Researcher: This site on a DUF6916 domain-containing protein from Alphaproteobacteria mixes hydrophobic strand residues with polar side chains and backbone groups. How does a nanobody cover the greasy parts while satisfying the polar ones?

The target: MTQEENEMKTIADLKHDDFSVLIGETFDIGPHQAKLAKVELGPETPDEFRQQFSLTFDCPEGFAGDHNTYALSHEKIGTHAVFMSKVMGSGNKPSLQIIFG

The starting nanobody: QVQLVESGGGLVQAGGSLRLSCAASGSTFGIIGMGWYRQAPGKQRELVAAINIFGSTTYGDFVKGRFTISRGNAKNTVYLQMNSLSVEDTAVYYCAAKRLNPAGRVDDYWGQGTQVTVSS

Predicted complex (target, then binder):
């Protein structure tokens, strides 16, 4: 198996543990950069469904985007199309959230 | 497949309140978020409110604290409490759900819509 095949997981193969080790690191979300602040594991799921988890990013200053599909990129996970939501964060500041499952 | 059924729309006087309900049925495991969009004649459909399975919410800028989205005791039901309604809120309100499929793609599902009419 080539190194490229081993480095490029599909979005369906990514698990919360792949992201927990990356908390504090900067990801590309479309044309923007955002720091991963939190990873939350969802409830237990039936065997035919993967367990859901969420990524919460600090919303970068000047973020003009809205709910949409973006390219999420990081050296260790590659590039994936994900649905990103701008959600109510701590204090008066929004956060960016992506849910996997 | 996911089926979404809205209820609670109708005619209301300006300054009044309405509560919209939406229930999802069918293949609902994998729903990661539900919400409300609205569309007035000749205008683009716009986000009103959304809530996800982690409890995070989002509101359209025009809401300005007047509307509140919540989840029912059944996790596949959402409500939109609409207060301080004005004529500009007249629209068809659509329930929407986002379902994450096993391949990691998000599919959108829409209800048939419920009319909200605000009279002056």
């Amino acid at each position: 198996m080539t190194q490229e095949e081993n480095e490029m997981k599909t979005i369906a193969d990514l698990k919360h543990d792949d992201f927990s080790v990356l908390i504090g690191e900067t990801f590309d979300i479309g044309p923007h950069q955002a720091k991963l602040a939190k990873v939350e594991l969802g409830p237990e799921t039936p065997d035919e469904f993967r367990q859901q988890f969420s990524l919460t990013f600090d919303c970068p200053e000047g973020f003009a985007g809205d709910h949409n599909t973006y390219a999420l990129s990081h050296e260790k996970i590659g590039t994936h199309a994900v649905f990103m939501s701008k959600v109510m964060g701590s204090g008066n500041k929004p956060s960016l959230q992506i849910i996997f499952g | 497949q996911v089926q979404l059924v809205e209820s609670g729309g109708g005619l209301v006087q300006a300054g009044g309140s309405l509560r919209l309900s939406c229930a999802a049925s069918g293949s609902t495991f994998g729903i990661i978020g539900m919400g409300w969009y609205r569309q007035a004649p000749g205008k683009q459909r716009e986000l009103v409110a959304a809530i996800n399975i982690f409890g995070s919410t989002t509101y359209g800028d025009f809401v300005k604290g007047r509307f509140t989205i919540s989840r029912g005791n059944a996790k596949n039901t959402v409500y939109l409490q609409m207060n301080s309604l004005s004529v500009e809120d007249t629209a068809v309100y659509y329930c929407a759900a986002k379902r994450l499929n096993p391949a990691g793609r998000v599919d959108d599902y829409w209800g048939q819509g419920t009319q909200v009419t605000v009279s002056s």

Modeller: The structures and outcomes here are computed, not measured, so real binding may differ. Numbering is sequential along each chain. In CDR2, binder F54 lies against target E40, L41, G42, F53, S54 and I99. Binder N52 and S56 hydrogen-bond to target Q97, while CDR1 and CDR3 add nonpolar contacts.

Researcher: With that as the reference, what does V106Y do in CDR3?

Modeller: It is predicted to improve binding and is kept. Tyrosine retains valine's contact with target F83 and adds a hydrogen bond to the target I99 backbone, plausibly benefiting from both ring and hydroxyl.

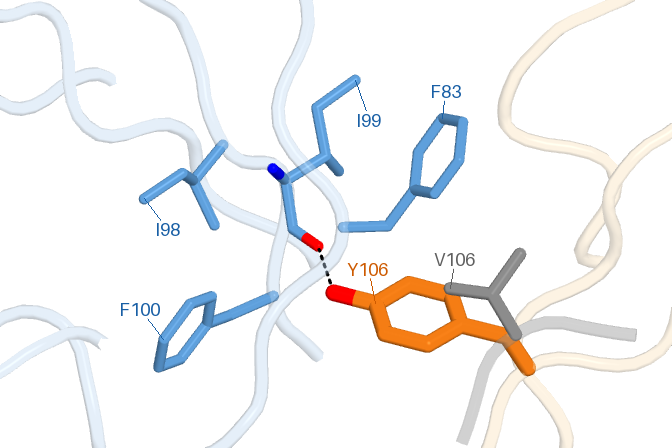
V106Y near target F83 and I99, with the old side chain gray, the new one orange and target residues blue. Dashes in these pictures mark polar contacts in a single prediction; a bond that most other predictions lack is treated as absent in the text.

Researcher: What about F54Q with L100N?

Modeller: The pair scores far below the reference. Amides replace the CDR2 ring and a CDR3 leucine that touches target F100 and G101, and the nanobody is no longer reliably placed. Lost hydrophobic surface at either position could be responsible.

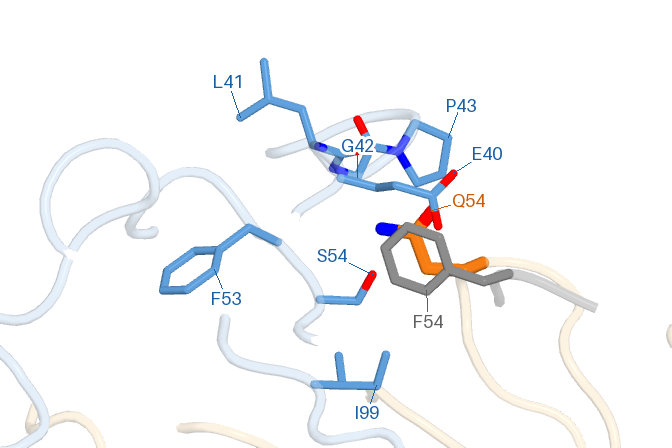
F54Q among target E40, L41, F53 and I99.

Researcher: And N52V?

Modeller: A large predicted loss, with no dependable binding geometry. Asparagine bonds to target Q97 while resting against I99. Valine's side chain cannot make that bond, which may matter.

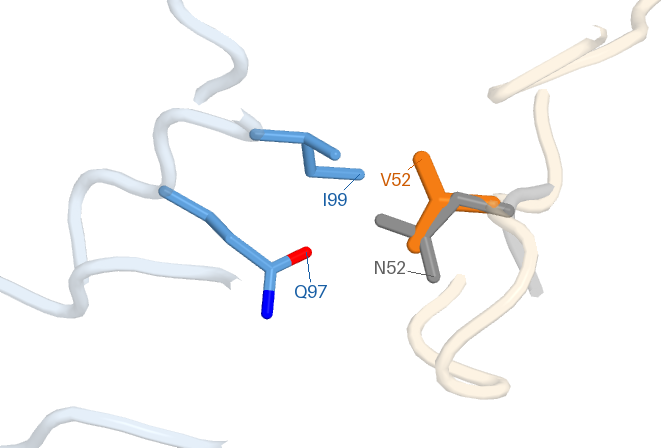
N52V beside target Q97 and I99.

Researcher: How does F54L fare?

Modeller: It is predicted to be strongly deleterious, and the docking becomes uncertain. Leucine is still hydrophobic, so the target patch around G42 and F53 seems to need phenylalanine's size or flat shape too.

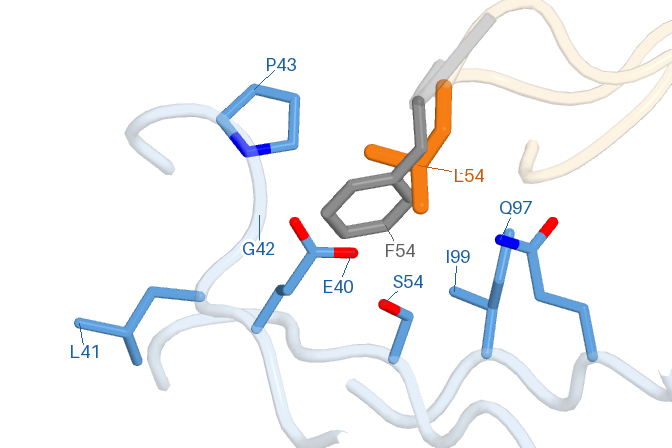
F54L near target L41, G42, S54 and I99.

Researcher: What happens with N52R?

Modeller: It scores far below the reference, without a trustworthy pose. Arginine can donate hydrogen bonds, but its length and charge probably fit poorly where asparagine meets target Q97 and I99.

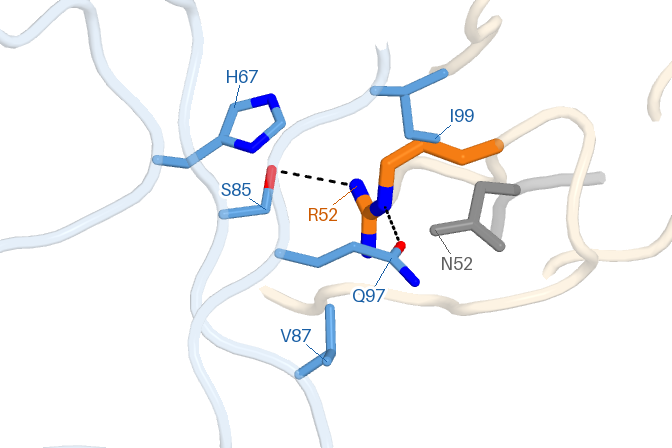
N52R with target H67, V87, Q97 and I99.

Researcher: Suppose F54L comes with L100W?

Modeller: The predicted effect is strongly negative, and the placement is again unresolved. A larger ring in CDR3 does not rescue leucine at binder position 54, and tryptophan's own effect remains unknown.

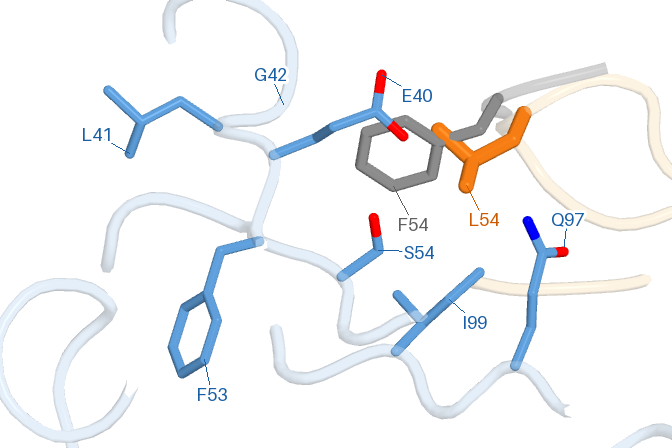
F54L amid target E40, F53, Q97 and I99.

Researcher: What of I53L with R99Y?

Modeller: Together they are predicted to be about neutral and are not kept. In CDR2, leucine retains target Q52 and reaches P43; in CDR3, tyrosine only grazes target F49, as arginine does. Binder F29 trades contact with target T45 for a hydrogen bond from its backbone to target Q52.

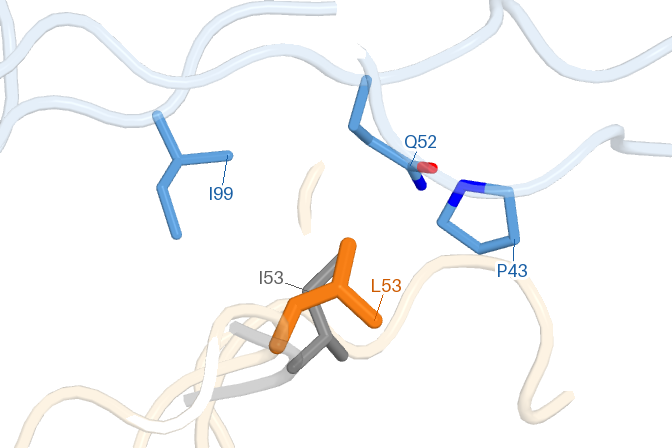
I53L beside target P43, Q52 and I99.

Researcher: How about N52D?

Modeller: It is predicted to impair binding. Aspartate stays against target I99 but loses the bond to Q97. It has asparagine's shape, yet is charged and lacks a side-chain donor. Together with valine and arginine, it suggests a need for a compact, neutral amide.

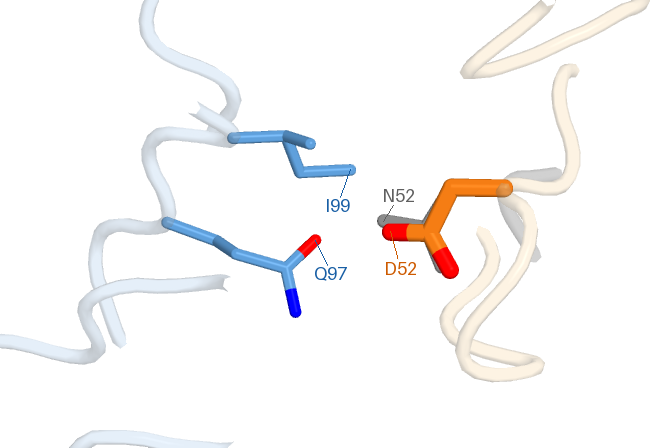
N52D next to target Q97 and I99.

Researcher: And F54H with S56F?

Modeller: A large predicted loss, leaving no reliable arrangement to inspect. Histidine is smaller and more polar than phenylalanine, while S56F puts bulk where serine touches target V87 and bonds to Q97. Either change could be at fault.

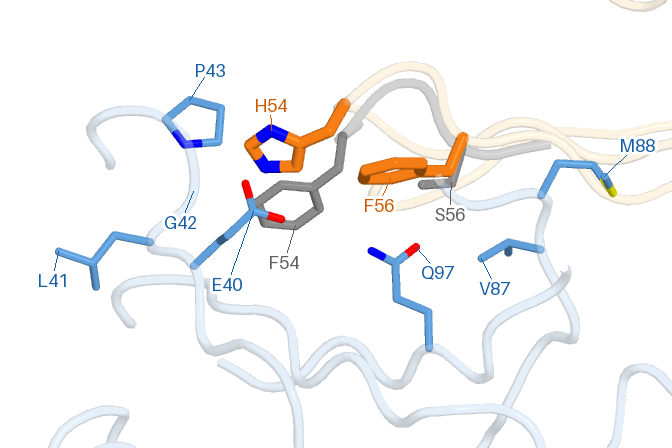
F54H and S56F laid onto the earlier design's pose, near target L41, G42, V87 and Q97.

Researcher: What does I32F do in CDR1?

Modeller: It scores far below the reference. Isoleucine nestles against target Q52 and I99, whereas the variant has no settled pose. The larger, rigid ring may not fit there.

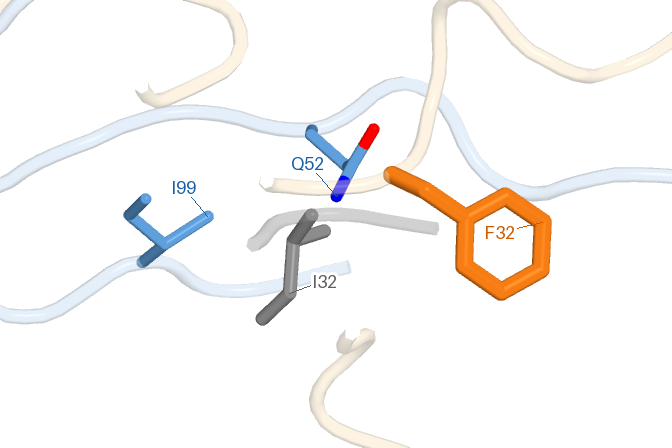
I32F beside target Q52 and I99.

Researcher: What about P102S with D107N in CDR3?

Modeller: The predicted effect is roughly neutral, so the reference stands. Proline's contact with target F49 gives way to serine brushing target A12. Neither residue at binder position 107 steadily engages the target.

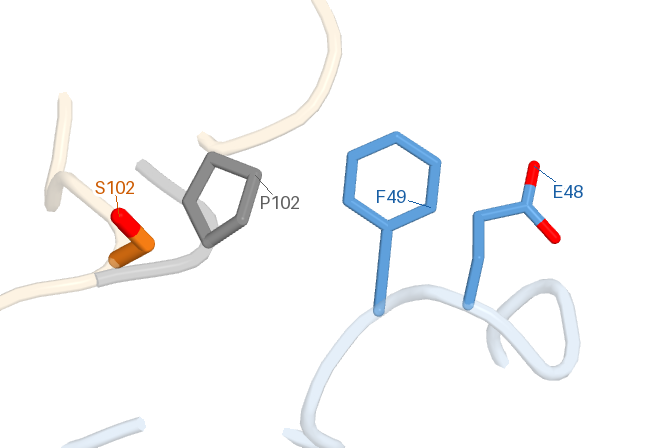
P102S with target E48 and F49.

Researcher: How does T58Y in CDR2 turn out?

Modeller: It scores above the reference and replaces it. Threonine's hydrogen bond to the target K86 backbone disappears, but tyrosine lies against target H67, K86 and V87. The broader packing apparently outweighs the lost bond.

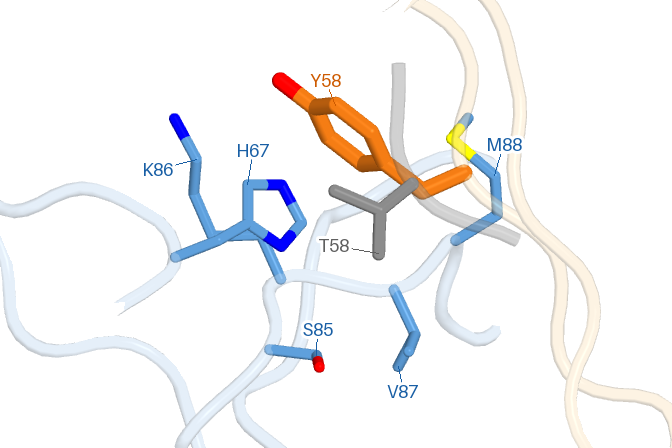
T58Y near target H67, K86 and V87.

Researcher: And K98I with Y106E?

Modeller: This CDR3 pair is predicted to be deleterious. Both positions still touch target F83. Glutamate bonds to target T69 but gives up tyrosine's contact with target V82 and its bond to the I99 backbone. Binder Y58 and framework L47 also lose target H67, and binder L100 loses target F100. The trial cannot separate the two changes.

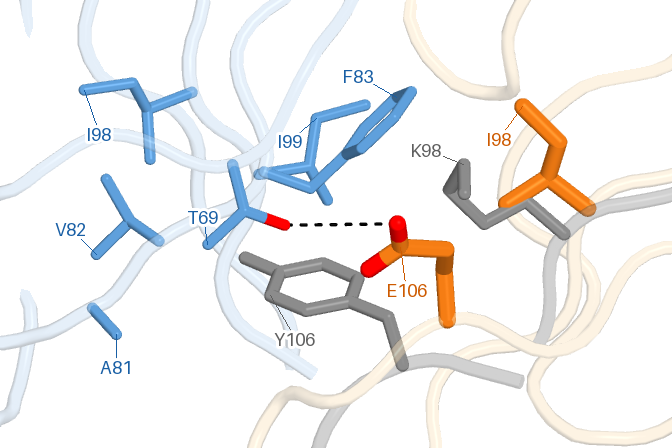
Y106E and K98I among target T69, V82, F83 and I99.

Researcher: What follows from Y58L?

Modeller: A large predicted loss. Leucine keeps target H67 but loses K86 and V87. A new hydrogen bond from binder framework Y37 to target H67 apparently cannot compensate.

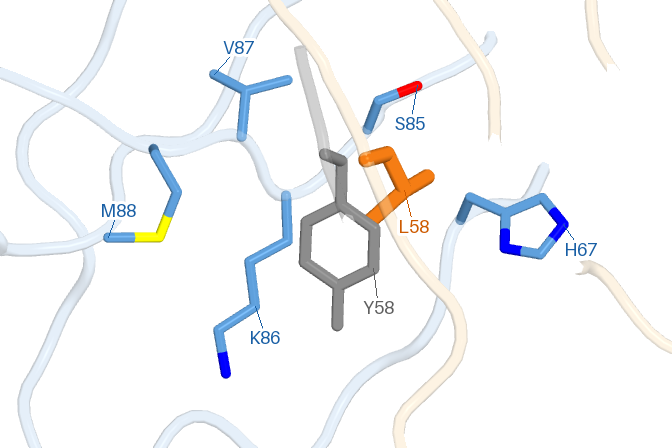
Y58L with target H67, K86 and V87.

Researcher: And Y58I?

Modeller: It too is predicted to impair binding severely. Isoleucine keeps only target V87. Each aliphatic residue covers part of tyrosine's footprint, suggesting that the ring's reach matters.

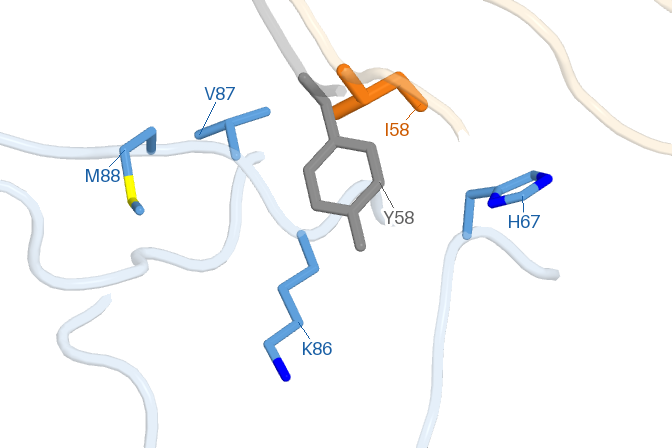
Y58I beside target H67, K86, V87 and M88.

Researcher: What about I53T with L100F?

Modeller: A predicted gain, and both are carried forward. Threonine turns a packing contact with target Q52 into a hydrogen bond. The new phenylalanine keeps leucine's contacts with target F100 and G101 and reaches I11 on a target helix. Target Q52 also gains a bond to the binder I31 backbone and contact with binder F54. Either change, or both, may supply the benefit.

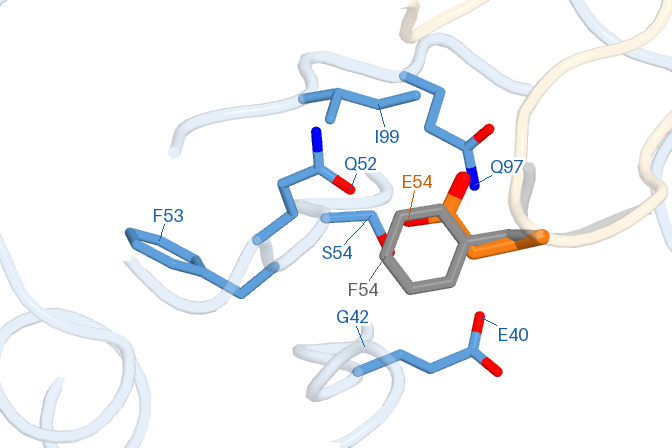

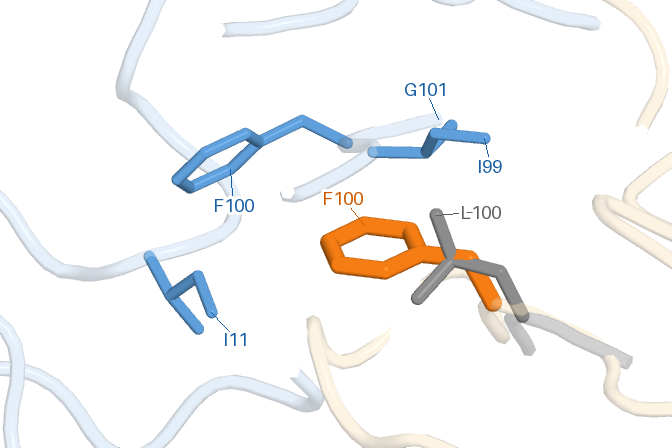

Researcher: What does G30Y do in CDR1?

Modeller: Its predicted effect is negative. Glycine only skims target Q52, whereas tyrosine rests against target F49, so the contacts do not explain the loss. The loop may depend on glycine's backbone freedom.

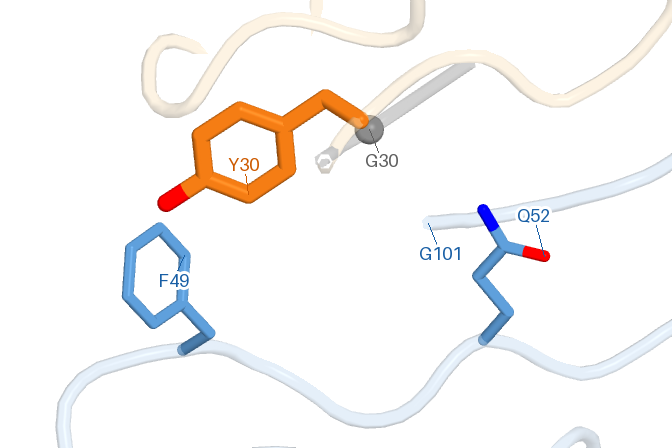
G30Y near target F49, Q52 and G101.

Researcher: Which design comes out best overall?

Modeller: The one carrying I53T, T58Y, L100F and V106Y. It scores far above the start, with a confidently predicted interface.

Its sequence: QVQLVESGGGLVQAGGSLRLSCAASGSTFGIIGMGWYRQAPGKQRELVAAINTFGSTYYGDFVKGRFTISRGNAKNTVYLQMNSLSVEDTAVYYCAAKRFNPAGRYDDYWGQGTQVTVSS

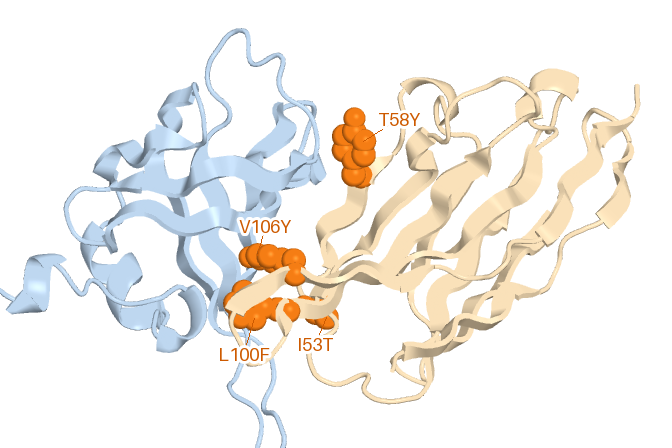
The final complex, with the target pale blue, the binder pale orange and side chains that differ from the start as orange spheres.

Researcher: So what does this target want from a binder?

Modeller: The predictions favor an interface built around CDR2. That means phenylalanine at binder position 54 against the target's strands, and asparagine at 52 bonding to target Q97. Binder S56 shares that partner, and binder T57 pairs backbone to backbone with target M88.

Around this core, they favor tyrosine at binder position 58, which meets target H67 and K86 in the final model, and at 106, which covers target V82 and F83 and bonds to the I99 backbone. Binder T53 and F100 are favored as a pair, offering a hydroxyl to target Q52 and a ring to target I11.

They argue against replacing binder F54 or N52, putting leucine or isoleucine at 58, combining K98I with Y106E, or adding bulky rings at 30 and 32 in CDR1.